# A nanobody against a DUF5675 domain-containing protein

The starting design was a nanobody of 112 residues that sat against a DUF5675 domain-containing protein from Bacteroidota, using all three of its binding loops (CDR1 to CDR3) and part of its framework. All structures and binding outcomes described here were computed, and none was measured. Residues are numbered sequentially along each chain, with no antibody numbering scheme.

Target sequence: MELELTRTVKTNTSTIGELKINGVFECFILEDRDRGLKQSMTISELTELKVRTRTAIPSGRYEIVISFSQRFQKMLPLLLNVPAFEGIRIHPGNTDADTEGCLLPGKNKAPDMVTNSRVAFKTLFEKIQVAMQREKLFITIS

Starting nanobody: EVQLVESGGGLVQAGGSLRLSCVASGIISSLDILAWYRQPPGNERDWVATIFGTFTYYADSVKGRFTVSRDNAKNTLYLQMNSLEPEDTATYYCWDQFEEIWGQGTLVTVSS

Predicted structure:
Amino acid sequence: MELELTRTVKTNTSTIGELKINGVFECFILEDRDRGLKQSMTISELTELKVRTRTAIPSGRYEIVISFSQRFQKMLPLLLNVPAFEGIRIHPGNTDADTEGCLLPGKNKAPDMVTNSRVAFKTLFEKIQVAMQREKLFITIS
Amino acid sequence: EVQLVESGGGLVQAGGSLRLSCVASGIISSLDILAWYRQPPGNERDWVATIFGTFTYYADSVKGRFTVSRDNAKNTLYLQMNSLEPEDTATYYCWDQFEEIWGQGTLVTVSS
């Protein structure tokens, strides 16, 4: 399964993108501010650009797995091998204050936020879970 | 509309084994993420194990001793507990992650 996140609305506070699954629109994604981080950068370069808890993860391609989250006390999607970041998950949340580098799905977008995040997450997570039974999952962020 | 009922708890000697069951009364979501949690006396609920589809996940404290499984034809989740220790004493709950529904719990007491 290929997830494709295109970052489209960027502000000094947050980034909103459009998530597609196998080329079909799924939902919006809220992230922290895009500071131009790229997966190909060195850790030193990433560290110079990163502002802790207020920076979107580097653009690039990441494998997704499901694992237990101590913070949320349940199973959630996890992005593997995100340079300079740890614990980057997809989970419900409506504002940039909830992100800390994570990806927050929403049914609709508004300035610096998404809405109906719980509903969007449930739908997305169902598709991720079904696909993981048969194949590896990747997200490409651009 | 989904109800979860645990059974199979009881008193067991240290080193012994016990199998817990959790029967679902309704159609389980297509997500099929089911888990066991436990609450030791006077403590918070702790995650024990999760099953979804063919994948199983375990807390470090129970790896190699506990096995989670399911029988879809019976809408039943199982927890096989081997090599039980006194610290495994707890009320065990099953949980449906997608519906966010808990069972009522079954007490396991492990004596030394």
């Amino acid at each position: 399964m290929e997830l494709e996140l295109t970052r489209t609305v960027k502000t000094n506070t947050s980034t909103i993108g459009e998530l597609k699954i196998n080329g079909v629109f799924e939902c919006f994604i809220l992230e922290d501010r895009d500071r131009g981080l790229k997966q190909s950068m060195t850790i030193s370069e990433l560290t110079e650009l990163k502002v802790r808890t207020r920076t979107a993860i580097p653009s690039g391609r990441y494998e997704i797995v499901i694992s237990f989250s101590q913070r949320f006390q349940k199973m959630l999607p996890l992005l593997l091998n995100v340079p300079a970041f740890e614990g980057i998950r997809i989970h419900p949340g409506n504002t940039d204050a909830d992100t800390e580098g994570c990806l927050l799905p929403g049914k609709n977008k508004a300035p610096d936020m998404v809405t109906n995040s719980r509903v969007a997450f449930k739908t997305l997570f169902e598709k991720i879970q079904v696909a993981m039974q048969r194949e590896k999952l990747f997200i490409t962020i651009s | 509309e989904v109800q979860l009922v645990e059974s199979g708890g009881g008193l067991v000697q240290a080193g012994g084994s016990l199998r817990l069951s959790c029967v679902a009364s309704g159609i389980i979501s297509s997500l099929d993420i089911l888990a066991w949690y436990r609450q030791p006396p006077g403590n918070e609920r702790d995650w024990v194990a999760t099953i979804f589809g063919t994948f199983t996940y375990y807390a470090d404290s129970v790896k190699g001793r506990f096995t989670v499984s399911r029988d879809n034809a019976k809408n039943t989740l199982y927890l096989q507990m081997n090599s039980l220790e006194p610290e495994d004493t707890a009320t065990y709950y099953c949980w449906d992650q997608f519906e966010e529904i808990w069972g009522q719990g079954t007490l396991v007491t492990v004596s030394s």

The site combined strands with a helical surface. On the strands, the binder's Trp47 lay against target Phe68, its Thr50 and Tyr57 against target Met75, and its Trp95 and Gln97 against target Lys74. Binder Tyr37 and Gln97 formed hydrogen bonds to the target backbone at Gln73 and Met75, respectively.

On the helical side, the backbone of binder Leu31 hydrogen-bonded to target Gln129, and binder Thr54 to target Gln133. Binder Ile33 met target Phe125 and Gln129, binder Phe55 met target Met132 and Gln133, and binder Phe98 rested on target Lys122. Binder Phe52 spanned both surfaces, touching target Ile66 and Gln129.

## Isoleucine in place of Leu31

When isoleucine was put into the binder in place of Leu31, predicted affinity for the target rose. This CDR1 residue kept its backbone hydrogen bond to target Gln129 and gained contact with target Val130. Isoleucine branches closer to the backbone than leucine, which may have suited that small hydrophobic surface. The variant became the best design so far.

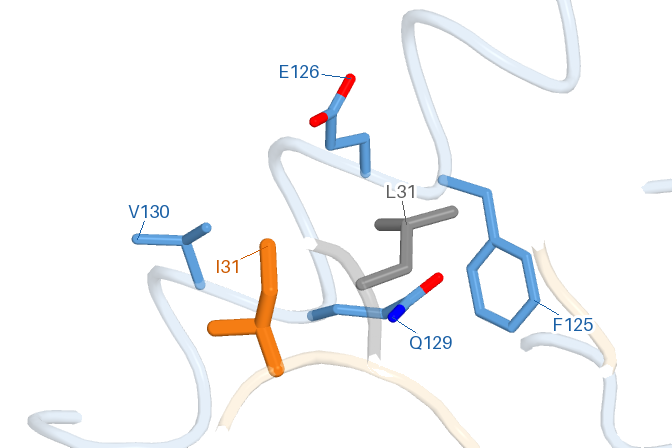
Isoleucine (orange) in place of binder Leu31 (gray), with target Phe125, Glu126, Gln129 and Val130 in blue. Dashes in these pictures mark polar contacts in a single prediction; the description keeps to bonds found in a majority of the models.

## Leucine in place of Ile33

The variant with leucine in place of Ile33, modelled in complex with the target, was seemingly a far weaker binder than the best design so far. The new CDR1 side chain still reached target Met75 and Phe125 but lost Gln129. Since the two residues are isomers, shape probably mattered in this setting, and Ile33 was kept.

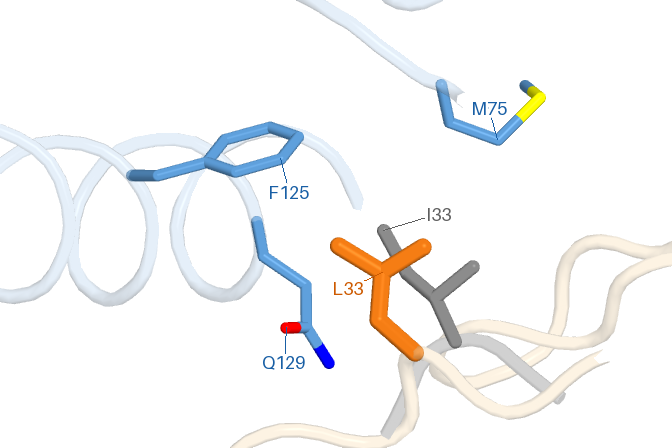
Leucine in place of binder Ile33, with target Met75, Phe125 and Gln129.

## Tyrosine in place of Phe55

Modelling tyrosine in place of Phe55 suggested essentially unchanged binding. In the best design so far, this CDR2 ring only grazed target Met132 and Gln133. Tyrosine lay against Met132 and hydrogen-bonded to its backbone, but that bond may merely have replaced one with water. The mutation was not carried forward.

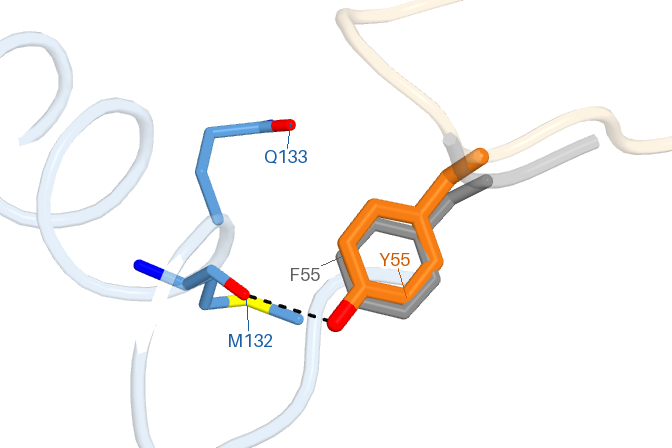
Tyrosine in place of binder Phe55, with target Met132 and Gln133.

## Valine in place of Phe55

With valine in place of Phe55, the complex was predicted to form less readily. Valine made no lasting contact with the target, so even the ring's light touch on target Met132 and Gln133 may have been useful. Phenylalanine stayed.

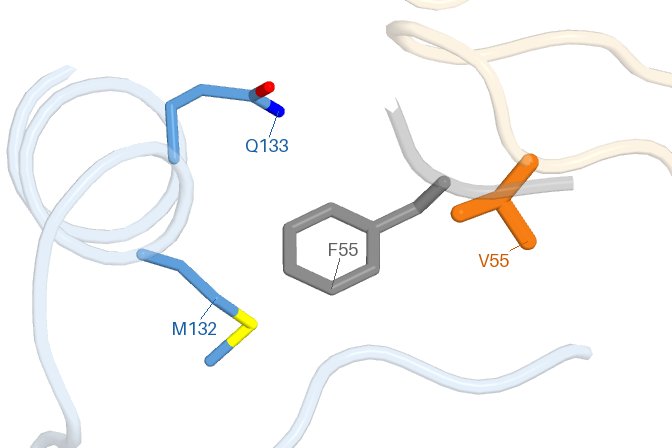
Valine in place of binder Phe55, with target Met132 and Gln133.

## Isoleucine in place of Phe55

When isoleucine took the place of Phe55, computed affinity fell, and the mutation was dropped. Isoleucine did settle against target Gln133, so simply reaching the target was not enough. Together, the tyrosine, valine and isoleucine variants suggested that a broad ring suited this position better than a branched aliphatic group.

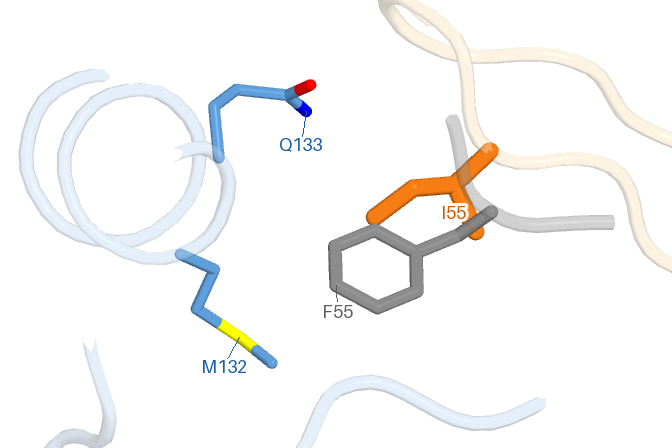
Isoleucine in place of binder Phe55, with target Met132 and Gln133.

## Leucine in place of Phe98

Modelled with the target, the variant carrying leucine in place of Phe98 appeared to be a weaker binder. The CDR3 ring had lain against target Lys122 and Glu126, whereas leucine touched only Glu126. It probably gave up packing along the lysine's hydrocarbon chain without offering a polar interaction in return. The variant was set aside.

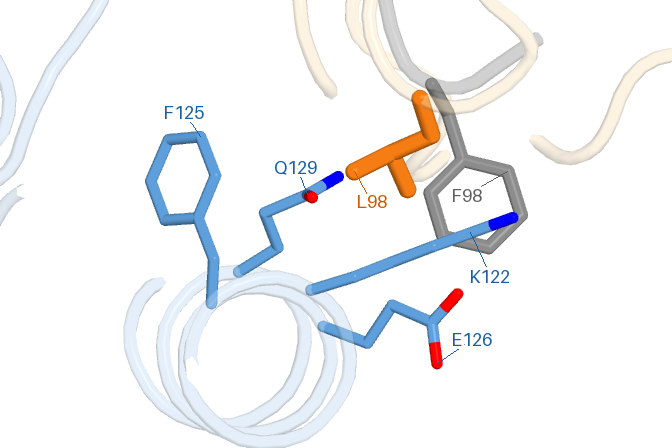
Leucine in place of binder Phe98, with target Lys122, Phe125, Glu126 and Gln129.

## Serine in place of Ile31 and histidine in place of Phe55

Calculations on serine in place of Ile31, together with histidine in place of Phe55, suggested poorer binding. Binder Ser31 preserved the backbone hydrogen bond to target Gln129 but exchanged contact with target Val130 for Gln133. Binder His55 found no stable partner. Both mutations reduced hydrophobic surface, and either could have been responsible. Neither was kept.

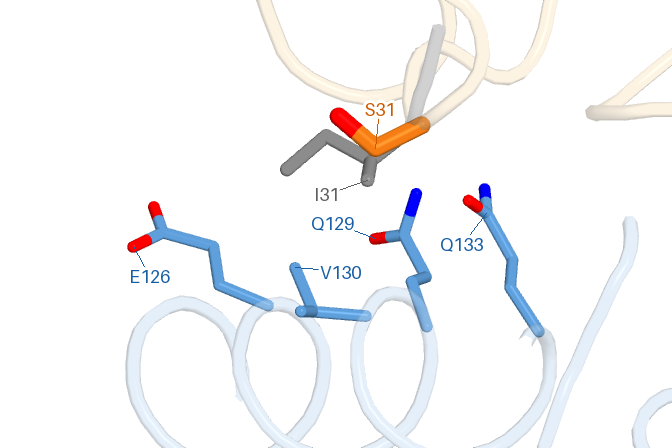
Serine in place of binder Ile31, with target Glu126, Gln129, Val130 and Gln133.

## Tyrosine in place of Phe52 and proline in place of Phe98

With tyrosine in place of Phe52 and proline in place of Phe98, the complex was expected to form less readily. In CDR2, Tyr52 kept target Ile66 and met Met75 instead of Met132, while in CDR3, Pro98 only brushed target Lys122.

Other contacts shifted too. Binder Thr50 and Tyr57 reached target Phe68, binder Glu99 gained a salt bridge to target Lys122, and binder Ile33 lost target Gln129. The gains apparently did not cover the losses, which could not be assigned to either mutation alone. The pair was discarded.

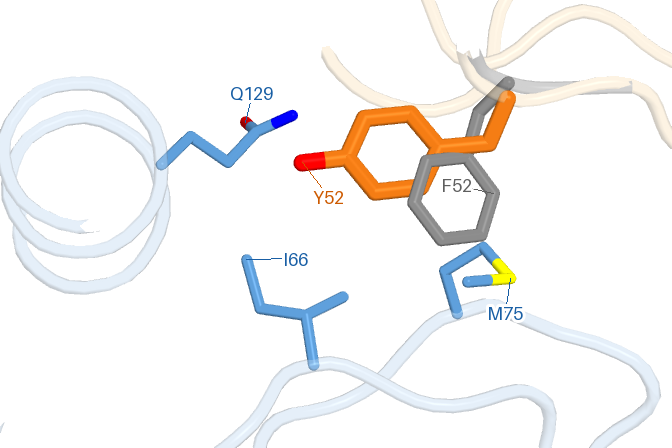
Tyrosine in place of binder Phe52, with the old binder laid onto the new pose and target Ile66, Met75 and Gln129 drawn.

## Serine in place of Gly53

Putting serine in place of Gly53 lowered predicted affinity. Either residue at this CDR2 position scarcely touched target Gln133, so the contacts did not explain the result. The loop may have needed a backbone conformation that glycine adopts more easily, and glycine was retained.

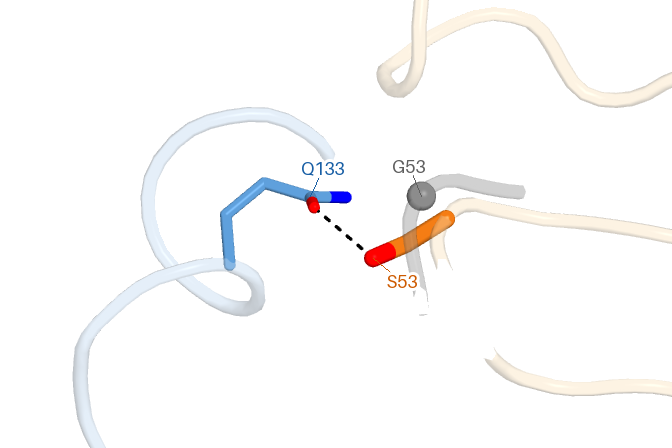
Serine in place of binder Gly53, with target Gln133.

## Isoleucine in place of Thr50 and methionine in place of Gln97

The variant with isoleucine in place of Thr50 and methionine in place of Gln97 was modelled as a far weaker binder and was rejected. Previously, Thr50 in CDR2 had touched target Met75, while Gln97 in CDR3 had lain against target Lys74 and Met75 and hydrogen-bonded to the latter's backbone. A methionine side chain is poorly suited to such a bond. However, the variant could not be placed reliably on the target, so its contacts and each mutation's share remained unknown.

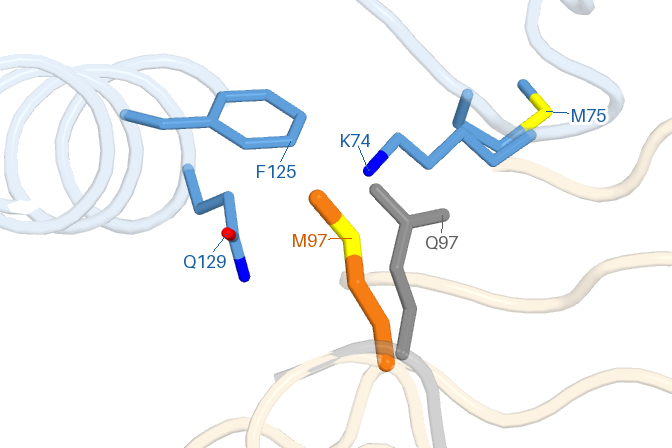
Methionine in place of binder Gln97, with the variant laid onto the earlier design's pose and target Lys74, Met75, Phe125 and Gln129 drawn.

## Leucine in place of Ile31 and isoleucine in place of Thr50

Modelling leucine in place of Ile31 with isoleucine in place of Thr50 suggested much poorer binding. Binder Leu31 kept the backbone bond to target Gln129 and touched Val130 and Gln133. Binder Ile50 added target Phe68 to Met75, but binder Ile33 lost target Gln129.

Undoing the earlier gain at position 31 probably explained part of the decline. Because both pairs containing Ile50 fared so badly, a larger, wholly nonpolar side chain may also have fitted poorly against the strands. Neither mutation was kept.

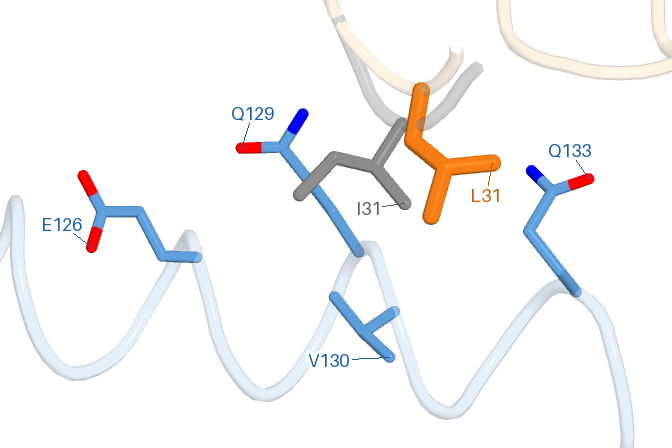
Leucine in place of binder Ile31, with target Glu126, Gln129, Val130 and Gln133.

## Histidine in place of Phe52

With histidine in place of Phe52, the complex was predicted to form far less readily. Phenylalanine had nestled against target Ile66 and Met132, whereas histidine made only glancing contact with target Ile66, Gln129 and Gln133. The smaller polar ring seemed to lose hydrophobic packing without finding a firm substitute, and it was not adopted.

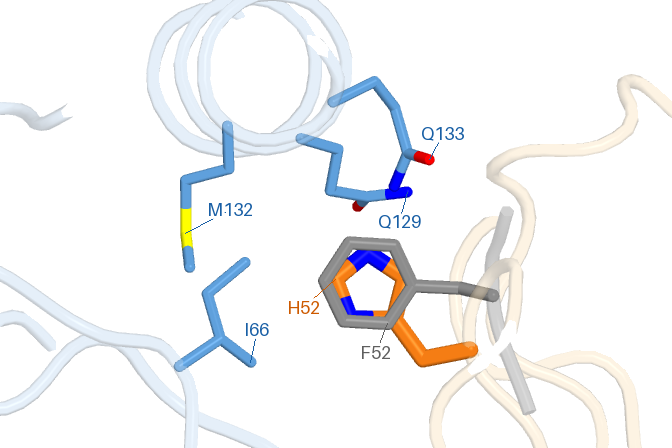
Histidine in place of binder Phe52, with target Ile66, Gln129, Met132 and Gln133.

## Valine in place of Ile31

When valine was put in place of Ile31, predicted affinity held. The backbone bond to target Gln129 survived, although contact with target Val130 disappeared. This suggested that branching near the backbone, which valine shares with isoleucine, mattered more than that contact. The best design so far retained Ile31.

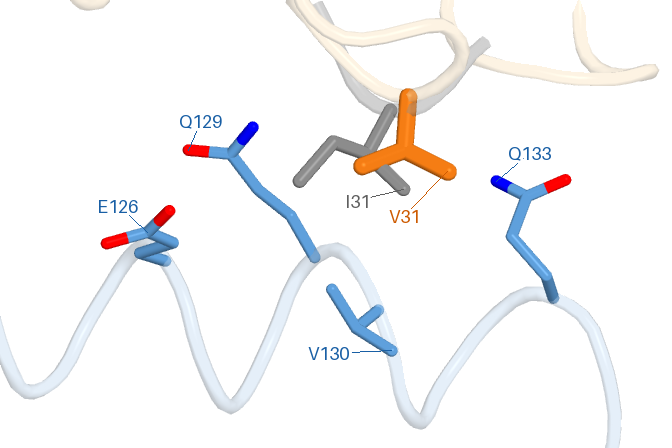
Valine in place of binder Ile31, with target Glu126, Gln129, Val130 and Gln133.

## Glutamine in place of Phe52

The variant with glutamine in place of Phe52, modelled in the complex, seemed little different as a binder. It gave up target Ile66 and Met132 and leaned on target Gln129. An aromatic ring was therefore not essential, and flexible glutamine may have found an alternative fit unavailable to histidine. Phe52 stayed.

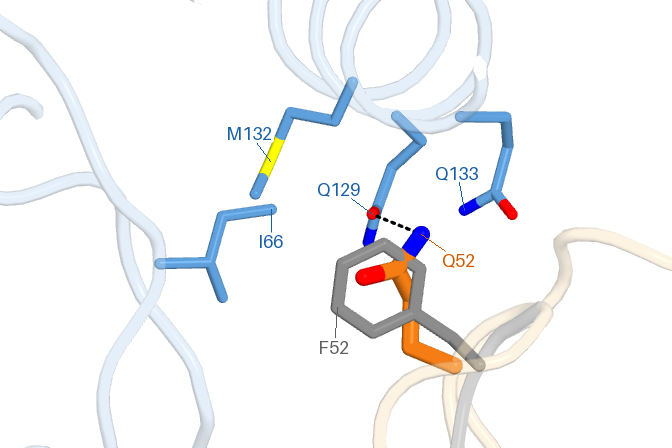
Glutamine in place of binder Phe52, with target Ile66, Gln129, Met132 and Gln133.

## Serine in place of Asp32 and leucine in place of Ile33

Calculations on serine in place of Asp32 with leucine in place of Ile33 suggested better binding, and this became the best design so far. Binder Ser32, like the aspartate, only skimmed target Gln129. Binder Leu33 touched target Met75, Phe125 and Gln129, just as isoleucine had.

Leucine alone had lost Gln129 and fared far worse, so serine made the difference when leucine was present. A smaller, uncharged neighbour perhaps allowed CDR1 to settle differently. Serine was never tried alone, and the contacts did not explain why the pair surpassed the original residues.

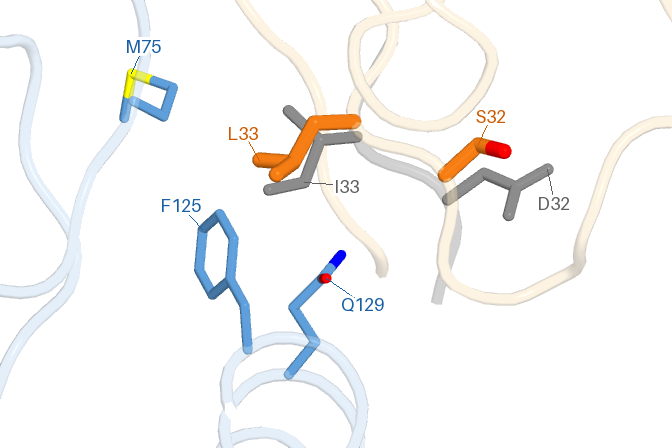
Serine in place of binder Asp32 and leucine in place of binder Ile33, with target Met75, Phe125 and Gln129.

## Aspartate in place of Phe98

With aspartate in place of Phe98, the complex was predicted to form more readily, and the mutation was carried forward. Contact with target Lys122 and Glu126 gave way to a hydrogen bond with target Gln129, and binder Ile31 gained target Gln133.

Several other interactions disappeared: binder Thr54's backbone bond to target Gln133, binder Phe55's contact with target Met132, and binder Glu100's salt bridge to target Arg118. The new hydrogen bond, which a leucine side chain could not have made, may have helped outweigh them.

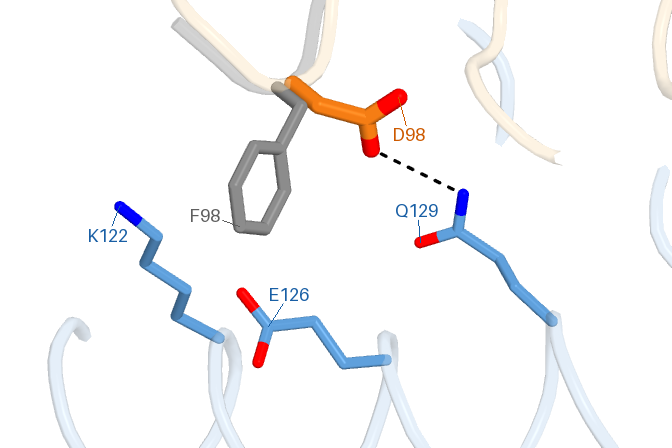
Aspartate in place of binder Phe98, with target Lys122, Glu126 and Gln129.

## Tryptophan in place of Gln97

When tryptophan was put in place of Gln97, predicted affinity fell sharply. The ring kept target Lys74 and reached Phe121 and Phe125, but lost both the packing and the backbone hydrogen bond at target Met75. Although binder Thr54 regained its bond to target Gln133, binder Ile31 lost its bond to target Gln129, and binder Asp98 came close to the similarly charged target Glu126. The added bulk probably displaced the surrounding interface, and the mutation was rejected.

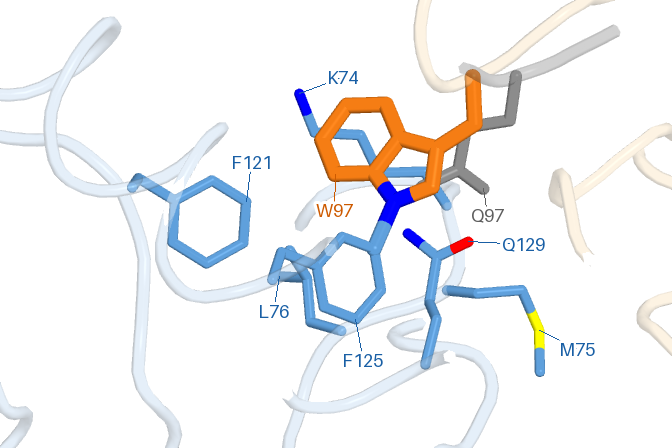
Tryptophan in place of binder Gln97, with target residues including Lys74, Met75, Phe121 and Phe125.

## The design and its interface

The best design overall carried isoleucine in place of Leu31, serine in place of Asp32, leucine in place of Ile33 and aspartate in place of Phe98. It was predicted to bind far better than the starting design, and its interface was modelled with confidence.

Final nanobody: EVQLVESGGGLVQAGGSLRLSCVASGIISSISLLAWYRQPPGNERDWVATIFGTFTYYADSVKGRFTVSRDNAKNTLYLQMNSLEPEDTATYYCWDQDEEIWGQGTLVTVSS

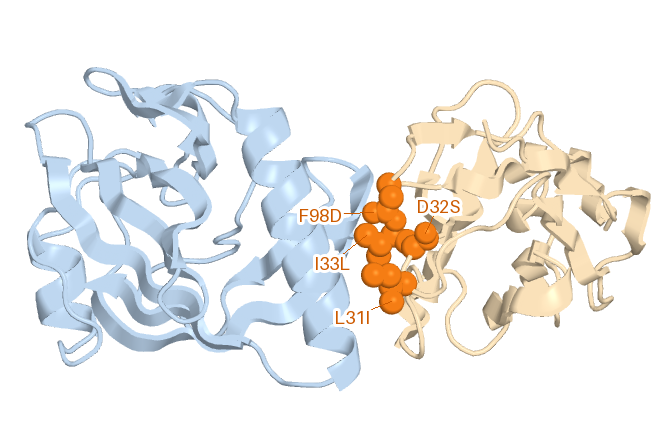
The whole final complex, with the target pale blue, the binder pale orange and the side chains that differ from the start as orange spheres.

On the target's helical surface, the predictions favored a binder that surrounded Gln129. This meant a β-branched hydrophobic residue at binder position 31, serine at 32 paired with leucine at 33, and a hydrogen-bonding aspartate at 98. In CDR2, they favored phenylalanine or glutamine at 52, glycine at 53, and phenylalanine or tyrosine at 55.

On the strands, they favored keeping the binder's small Thr50 beside target Met75 and its Gln97 bonded to that residue's backbone. The binder's aromatic Tyr37, Trp47, Tyr57 and Trp95 also carried this side of the interface, although none was varied.

The predictions argued against leucine at binder position 33 while Asp32 remained, histidine at 52, valine or isoleucine at 55, tryptophan at 97, leucine at 98, and probably isoleucine at 50. Overall, they favored preserving the hydrogen bonds to target Met75 and Gln129 over adding bulk to reach more of the surface.